# Substitutions in a nanobody against a Dyadobacter response regulator

The target was a response regulator receiver domain-containing protein from Dyadobacter.

Target sequence: MKIPPFEVAIVDDNALVRHATRYMLSNNNINIAFEAENGQDCIEKMQQSSQKPDIIVLDMEMPIMTGFQAAVILKKNWPLTKIIAFSGRDDSESIRDILAAGADFFLSKHSEPAAFISLVRSASGLV

Starting nanobody, numbered sequentially: QVQLVESGGGSVQAGGSLRLSCAASGSTSDIIFMAWFRQAPGKGREGVAVIAGRAQYRDAVKGRFTISQDNAKNTLYLQMNSLKPEDTAMYYCAAVGSGSAYAVGLPAEFYDYWGQGTQVTVSS

The predicted pose of the binder on its target:
Amino acid sequence: MKIPPFEVAIVDDNALVRHATRYMLSNNNINIAFEAENGQDCIEKMQQSSQKPDIIVLDMEMPIMTGFQAAVILKKNWPLTKIIAFSGRDDSESIRDILAAGADFFLSKHSEPAAFISLVRSASGLV
Amino acid sequence: QVQLVESGGGSVQAGGSLRLSCAASGSTSDIIFMAWFRQAPGKGREGVAVIAGRAQYRDAVKGRFTISQDNAKNTLYLQMNSLKPEDTAMYYCAAVGSGSAYAVGLPAEFYDYWGQGTQVTVSS
């Protein structure tokens, strides 16, 4: 069976964060499926896409549709796509709430960039 | 201060089963997430399974291993079925504490507390 390239979607309302995330993924030879500015934009792009991303890096604090609302919808409609929650809120209660909403993994926006790539590679099955 | 102690390792033939246990003691209310790791000779530690809301597994063990937790006894389990020689490794229990939770996943560098390990040897 031919396996399609591993692809990551970036969902964040902050253009600088999206740019930095895109740069880190590209420098590590990880393909980007799409970028979205909020949860609603993400859902629309998922609906329109013929090839679903393997991973969505999902900002939890977004306008219009929050990452919590988006995670619930994403997990219900596309359960095979893994969700890495990306949040500035990294207290224990917030992390538990984020994972309960349907995120598969968690990454603090206060983490080192190396943790981001390590998590994406681990989640993709790449070492 | 958290202490993790693994047990249940041993030697089995390929196709066999083992159940690992990890008893957590000390300031266990500080533990947010727990996981199983393994390390084969000459290799780095690799995540096997993590339980954080739901269970996540490395691909090589999915469908054969089951992670579970008994919160009343602060015990983490790993049921290992259909064992293969490539599962031979030292198995470690690991945990993330509330004060240092920056990431949750399979990478070993995310974990603060580690047990001493329990050896699993699978012969062909």

All structures and outcomes here were computed rather than measured, and real binding may differ.

## R54H+Q56H+A101K+V104Y

In CDR2, binder Arg54 formed a salt bridge with target Asp104, and Gln56 lay against target Asp104 and Phe105. In CDR3, Ala101 grazed target Asp90 and Ile95, while Val104 met target Phe106 through packing and a backbone hydrogen bond. Predicted affinity following these substitutions, with the starting parent sequence as reference, was roughly maintained.

Both histidines hydrogen-bonded to target Asp104, Tyr104 added target Ile95, and Lys101 found no lasting partner. The gains may have offset the lost salt bridge. The parent sequence was kept.

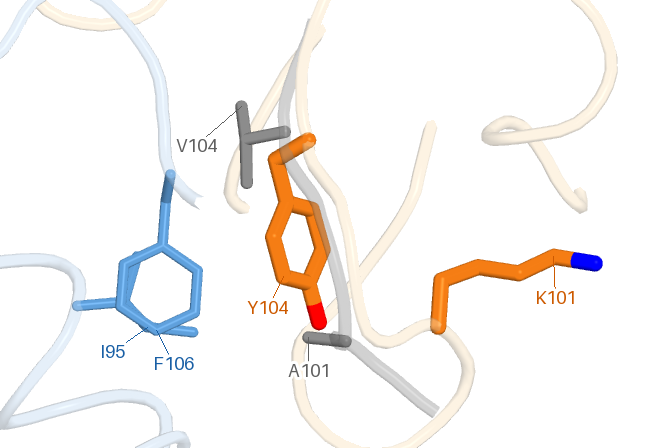
V104Y and A101K near target Ile95 and Phe106, with old side chains gray, new ones orange and target residues blue. Each close-up shows one of several predicted models, with close polar atoms joined by dashes; the text goes by what most predictions agree on, which may be fewer bonds.

## A103P+L106F+P107S

Binder Pro107 rested on target helix residues Ser118, Leu119 and Ser122. Ala103 brushed target Phe106 and Leu107, and Leu106 brushed target Ser122. With the parent sequence as the baseline, these substitutions sharply lowered predicted affinity.

No reliable complex emerged. Proline may have distorted the neighboring backbone pairing, or serine weakened the helix contact.

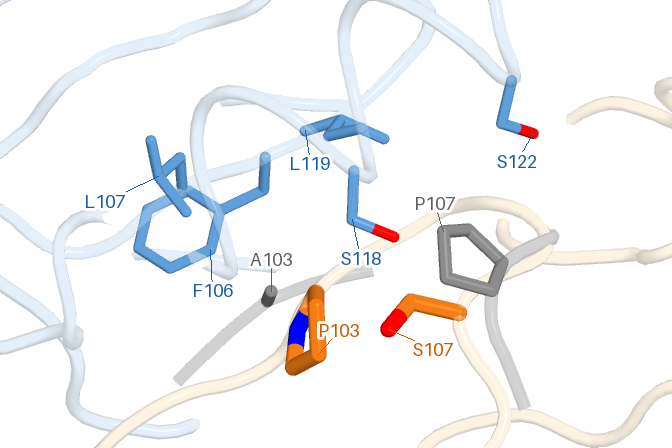
P107S and A103P overlaid on the parent pose, with target Phe106, Leu107, Ser118, Leu119 and Ser122.

## R54N+A55G+V104A+F110D

Binder Arg54 paired with target Asp104, Val104 with target Phe106, and Phe110 covered target Ala115 and Leu119; Ala55 had no stable partner. Relative to the parent sequence, the substitutions greatly weakened the modelled association.

The mutant could not be placed with confidence. Losing a salt bridge and nonpolar packing together was a plausible cause.

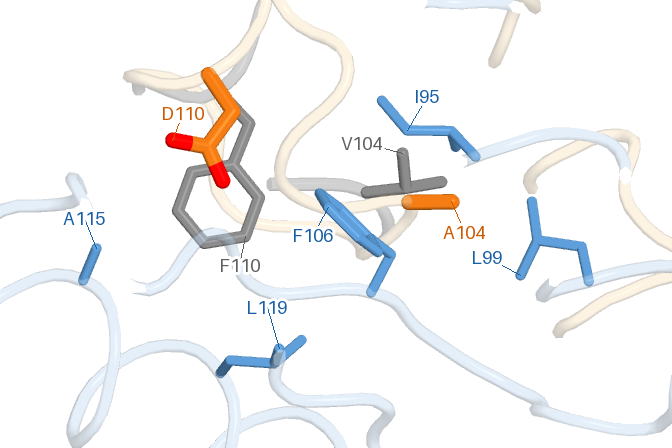
V104A and F110D overlaid on the parent pose, with target Ile95, Leu99, Phe106, Ala115 and Leu119.

## F33I+A103W+P107N

Binder Phe33, in CDR1, contacted target Ile95, while Ala103 skimmed the target strand and Pro107 met the helix. This mutant was predicted to lose much of the parent sequence's affinity.

Its binding mode was uncertain. Tryptophan might have crowded the strand, though its effect was not isolated.

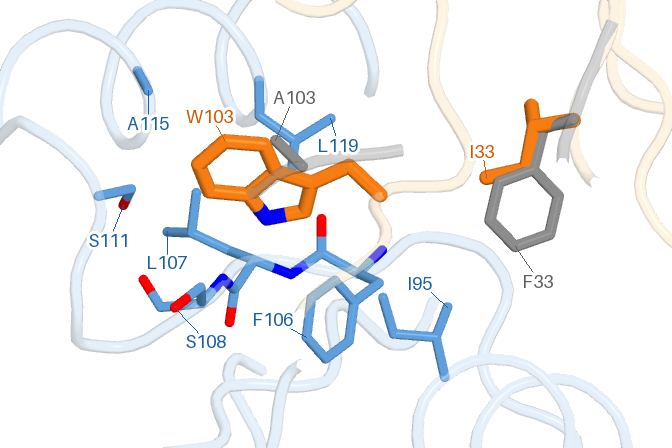
A103W and F33I overlaid on the parent pose, with target residues including Ile95, Phe106 and Leu107.

## Q56W

Binder Gln56 lay against target Asp104 and Phe105. Engineered into the parent sequence, Q56W markedly loosened predicted binding.

There were no dependable contacts to explain the loss. The large indole may have been hard to accommodate in this sequence.

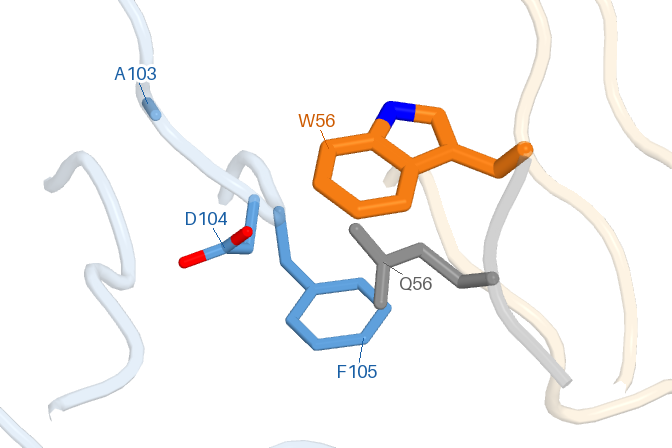
Q56W beside target Ala103, Asp104 and Phe105.

## P107F

Binder Pro107 sat against target Ser118, Leu119 and Ser122. Relative to the parent sequence, P107F made the computed interaction far weaker.

No convincing pose remained. Proline's compact ring probably both fitted the helix and constrained CDR3, consistent with the serine and asparagine mutants.

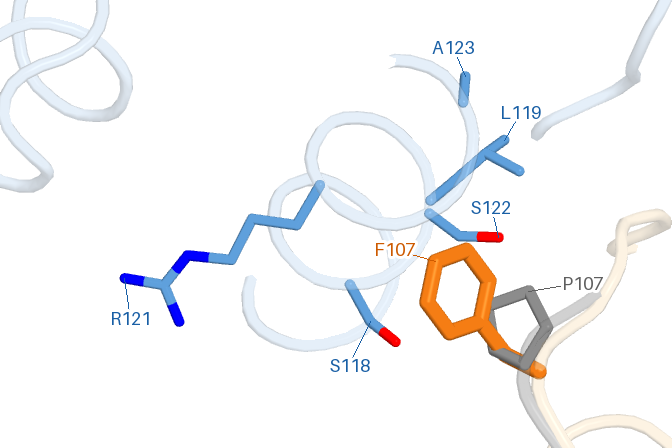
P107F overlaid on the parent pose, with target Ser118, Leu119, Arg121, Ser122 and Ala123.

## V104A

Binder Val104 touched target Phe106 through both side chain and backbone. Predicted affinity following V104A, with the parent sequence as reference, decreased steeply.

Ala104 kept the backbone hydrogen bond but lost the packing. Binder Tyr102 also lost packing against target Ser108, and Pro107 against target Ser118 and Leu119. New CDR1 contacts with target Ile95 and Arg96 did not compensate, suggesting that valine's bulk helped seat CDR3.

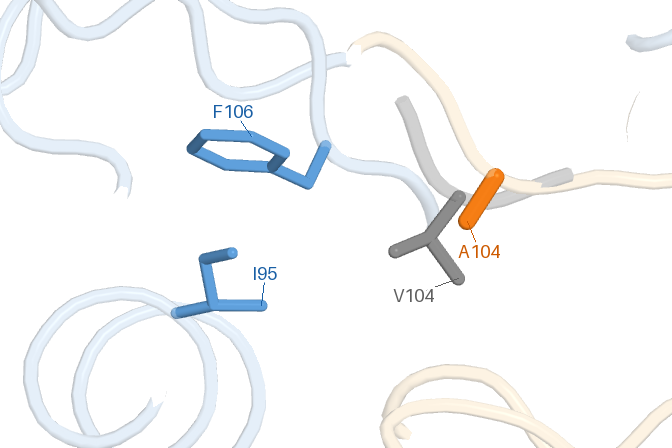
V104A beside target Ile95 and Phe106.

## R54K+A101D+P107Y

Binder Arg54 bridged to target Asp104, Ala101 grazed target Asp90 and Ile95, and Pro107 met the target helix. With the parent sequence as the baseline, the substitutions greatly lowered expected affinity.

The interface was unresolved. Replacing proline with another aromatic residue may have sufficed, and Asp101 could also have repelled target Asp90.

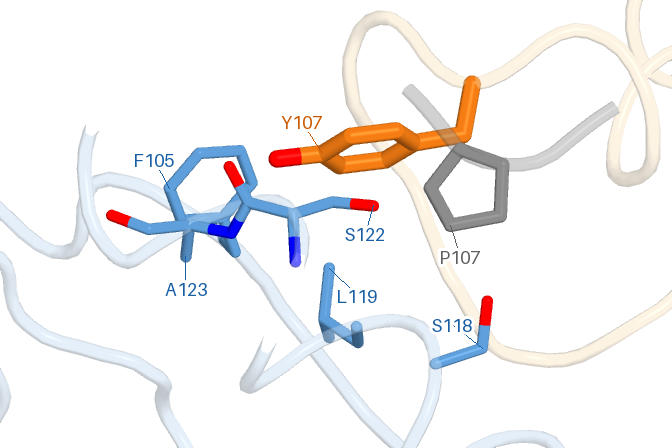
P107Y with target Phe105, Ser118, Leu119, Ser122 and Ala123.

## F33W+Y102F+V104I+P107A

Binder Tyr102 contacted target Ser108 and His110, pairing backbones with the serine. Binder Phe33, Val104 and Pro107 met target Ile95, Phe106 and the helix, respectively. Relative to the parent sequence, the substitutions severely weakened the predicted association.

No trustworthy pose resulted. Three changes were conservative, which cast suspicion on the lost proline without excluding the others.

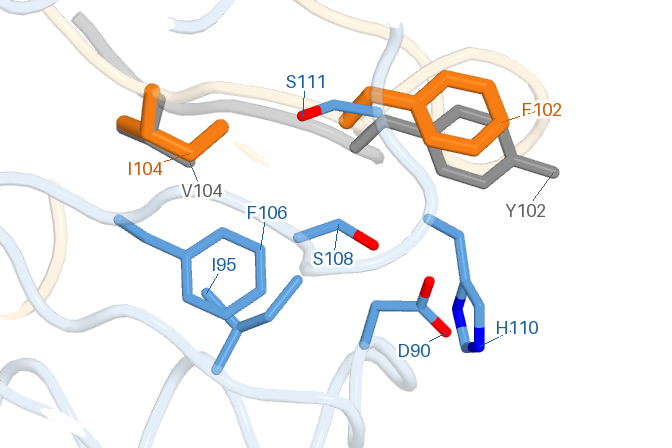
Y102F and V104I with target Asp90, Ile95, Phe106, Ser108, His110 and Ser111.

## A52G+R54Q+Q56A+P107S

Binder Ala52 brushed target Leu99, Arg54 and Gln56 engaged target Asp104, and Pro107 lay on the target helix. This mutant was expected to lose considerable affinity against the parent sequence.

Its placement was unreliable, perhaps because CDR2 and CDR3 both gave up supporting side chains.

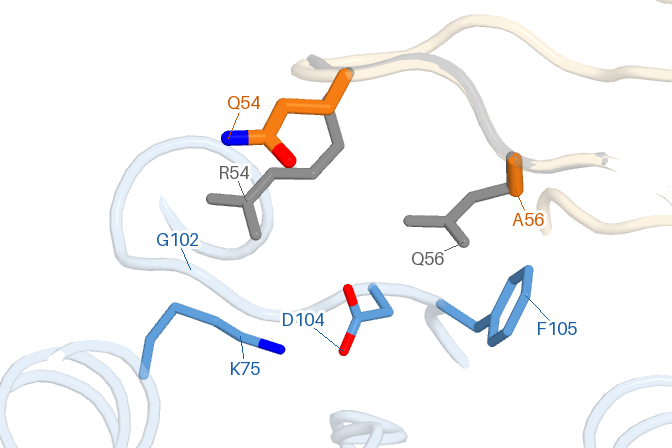
R54Q and Q56A overlaid on the parent pose, with target Lys75, Gly102, Asp104 and Phe105.

## I32F+R54H+V104A

Binder Ile32, Arg54 and Val104 contacted target Ser92, Asp104 and Phe106, respectively. Introduced into the parent sequence, the substitutions greatly loosened modelled binding.

Contacts could not be assigned. V104A was the likeliest cause, since it had been damaging alone, whereas His54 had appeared in a tolerated combination.

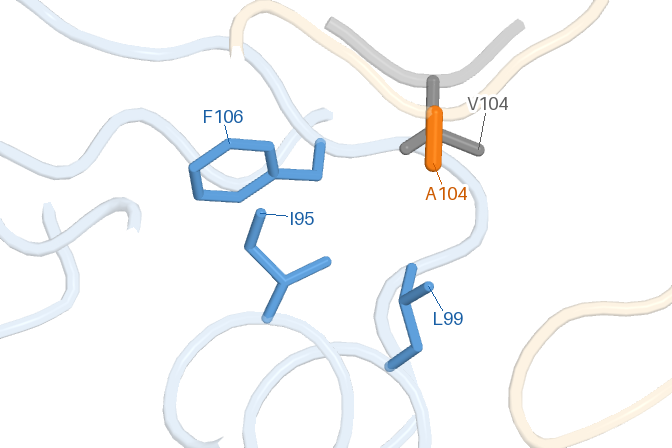
V104A with target Ile95, Leu99 and Phe106.

## Y102M

Binder Tyr102 paired backbones with target Ser108 and leaned on that serine and target His110. Relative to the parent sequence, still the starting nanobody, Y102M made the predicted interaction stronger.

Met102 retained those contacts and added target Ser111. Its flexible side chain probably followed this surface better than a rigid ring. The mutant became the parent sequence.

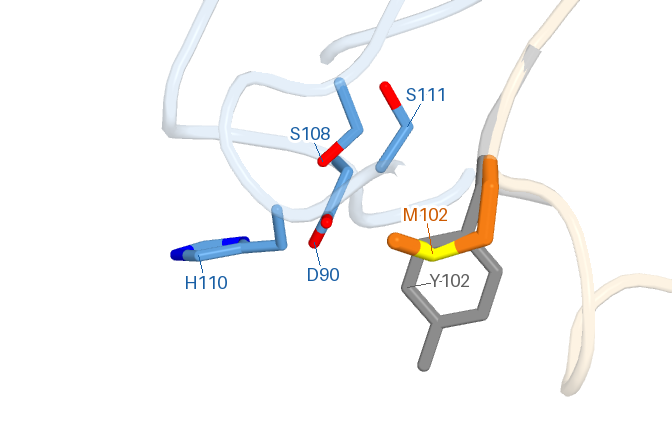
Y102M with target Asp90, Ser108, His110 and Ser111.

## G53N+Q56W+S100D

Binder Gly53 grazed target Leu99, and Ser100 had no lasting partner. Gln56, still against target Phe105, now hydrogen-bonded to target Lys82 and Asp104. Computed affinity following these substitutions, with the parent sequence as reference, increased.

Asn53 hydrogen-bonded to target Lys75 and the Leu99 backbone. Trp56 kept a hydrogen bond to target Asp104 and spread across target Lys82, Phe105, Leu126 and Val127. Binder Asp100 remained unengaged, while CDR1 gained contacts with target Ile95 and Arg96.

Because Q56W alone had fared badly, tryptophan's fit apparently depended on context, perhaps on binder Asn53 or Met102. All three substitutions were carried forward.

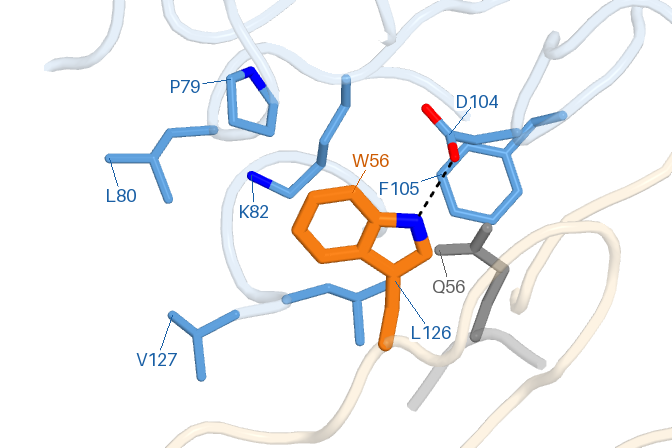
Q56W with target residues including Lys82, Asp104, Phe105, Leu126 and Val127.

## A55G+Y57R+S98N+L106Y

Binder Tyr57 paired backbones with target Val127, which Ala55 brushed. Binder Ser98 skimmed target Ser92, and Leu106 rested against target Leu126. With the parent sequence as the baseline, the substitutions drastically lowered predicted affinity.

No credible complex was obtained. Changes at binder positions 57 and 106 may have disturbed the hold on the target's C-terminal end. None was kept.

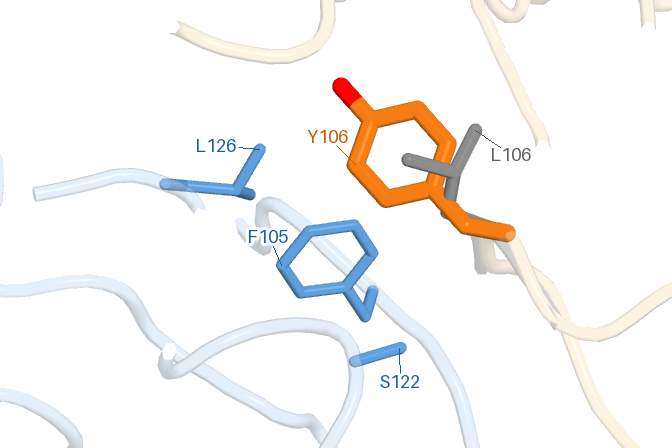
L106Y with target Phe105, Ser122 and Leu126.

## A52I+A101V+F110I+D112Q

Binder Ala52 and Asp112 lacked steady contacts, Ala101 grazed target Asp90 and Ile95, and Phe110 covered target Ala115 and Leu119. Relative to the parent sequence, the substitutions strengthened the predicted association.

Ile52 reached target Leu99 and Phe105, Val101 settled against target Ile95, and Asn53 gained a hydrogen bond to the target Ala103 backbone. Binder Ile110 and Gln112 had no stable partners, and CDR1 lost some contacts. The new nonpolar packing probably outweighed the losses, though no substitution was isolated. All four were kept.

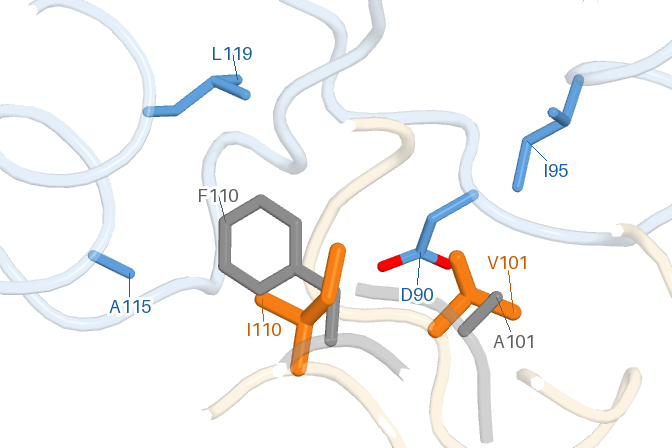
A101V and F110I with target Asp90, Ile95, Ala115 and Leu119.

## A52I+G53N+Q56W+S100D+A101V+Y102M+F110I+D112Q

The best design combined these substitutions, had a confidently modelled interface, and was predicted to bind far better than the starting nanobody.

Final sequence: QVQLVESGGGSVQAGGSLRLSCAASGSTSDIIFMAWFRQAPGKGREGVAVIINRAWYRDAVKGRFTISQDNAKNTLYLQMNSLKPEDTAMYYCAAVGSGDVMAVGLPAEIYQYWGQGTQVTVSS

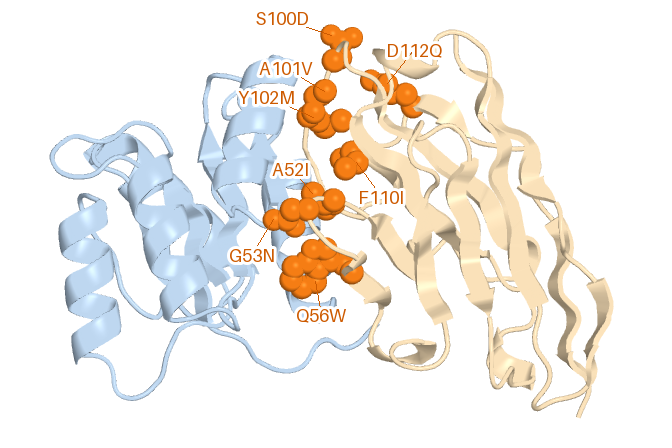
The final complex, with the target pale blue, the binder pale orange and substituted side chains as orange spheres.

The predictions favored a CDR3 whose backbone paired with target Phe106 and Ser108, with flexible methionine at binder position 102 and more bulk than alanine at 104. Binder Pro107 held the target helix, beside a hydrogen bond from Glu109 to target Ser118.

In combination, they also favored branched nonpolar side chains at binder positions 52 and 101, facing target Leu99, Phe105 and Ile95, along with hydrogen-bonding Asn53 and a broad Trp56 reaching the target's C-terminal end. They argued against replacing binder Pro107, shrinking Val104, or introducing Trp56 without the accompanying substitutions.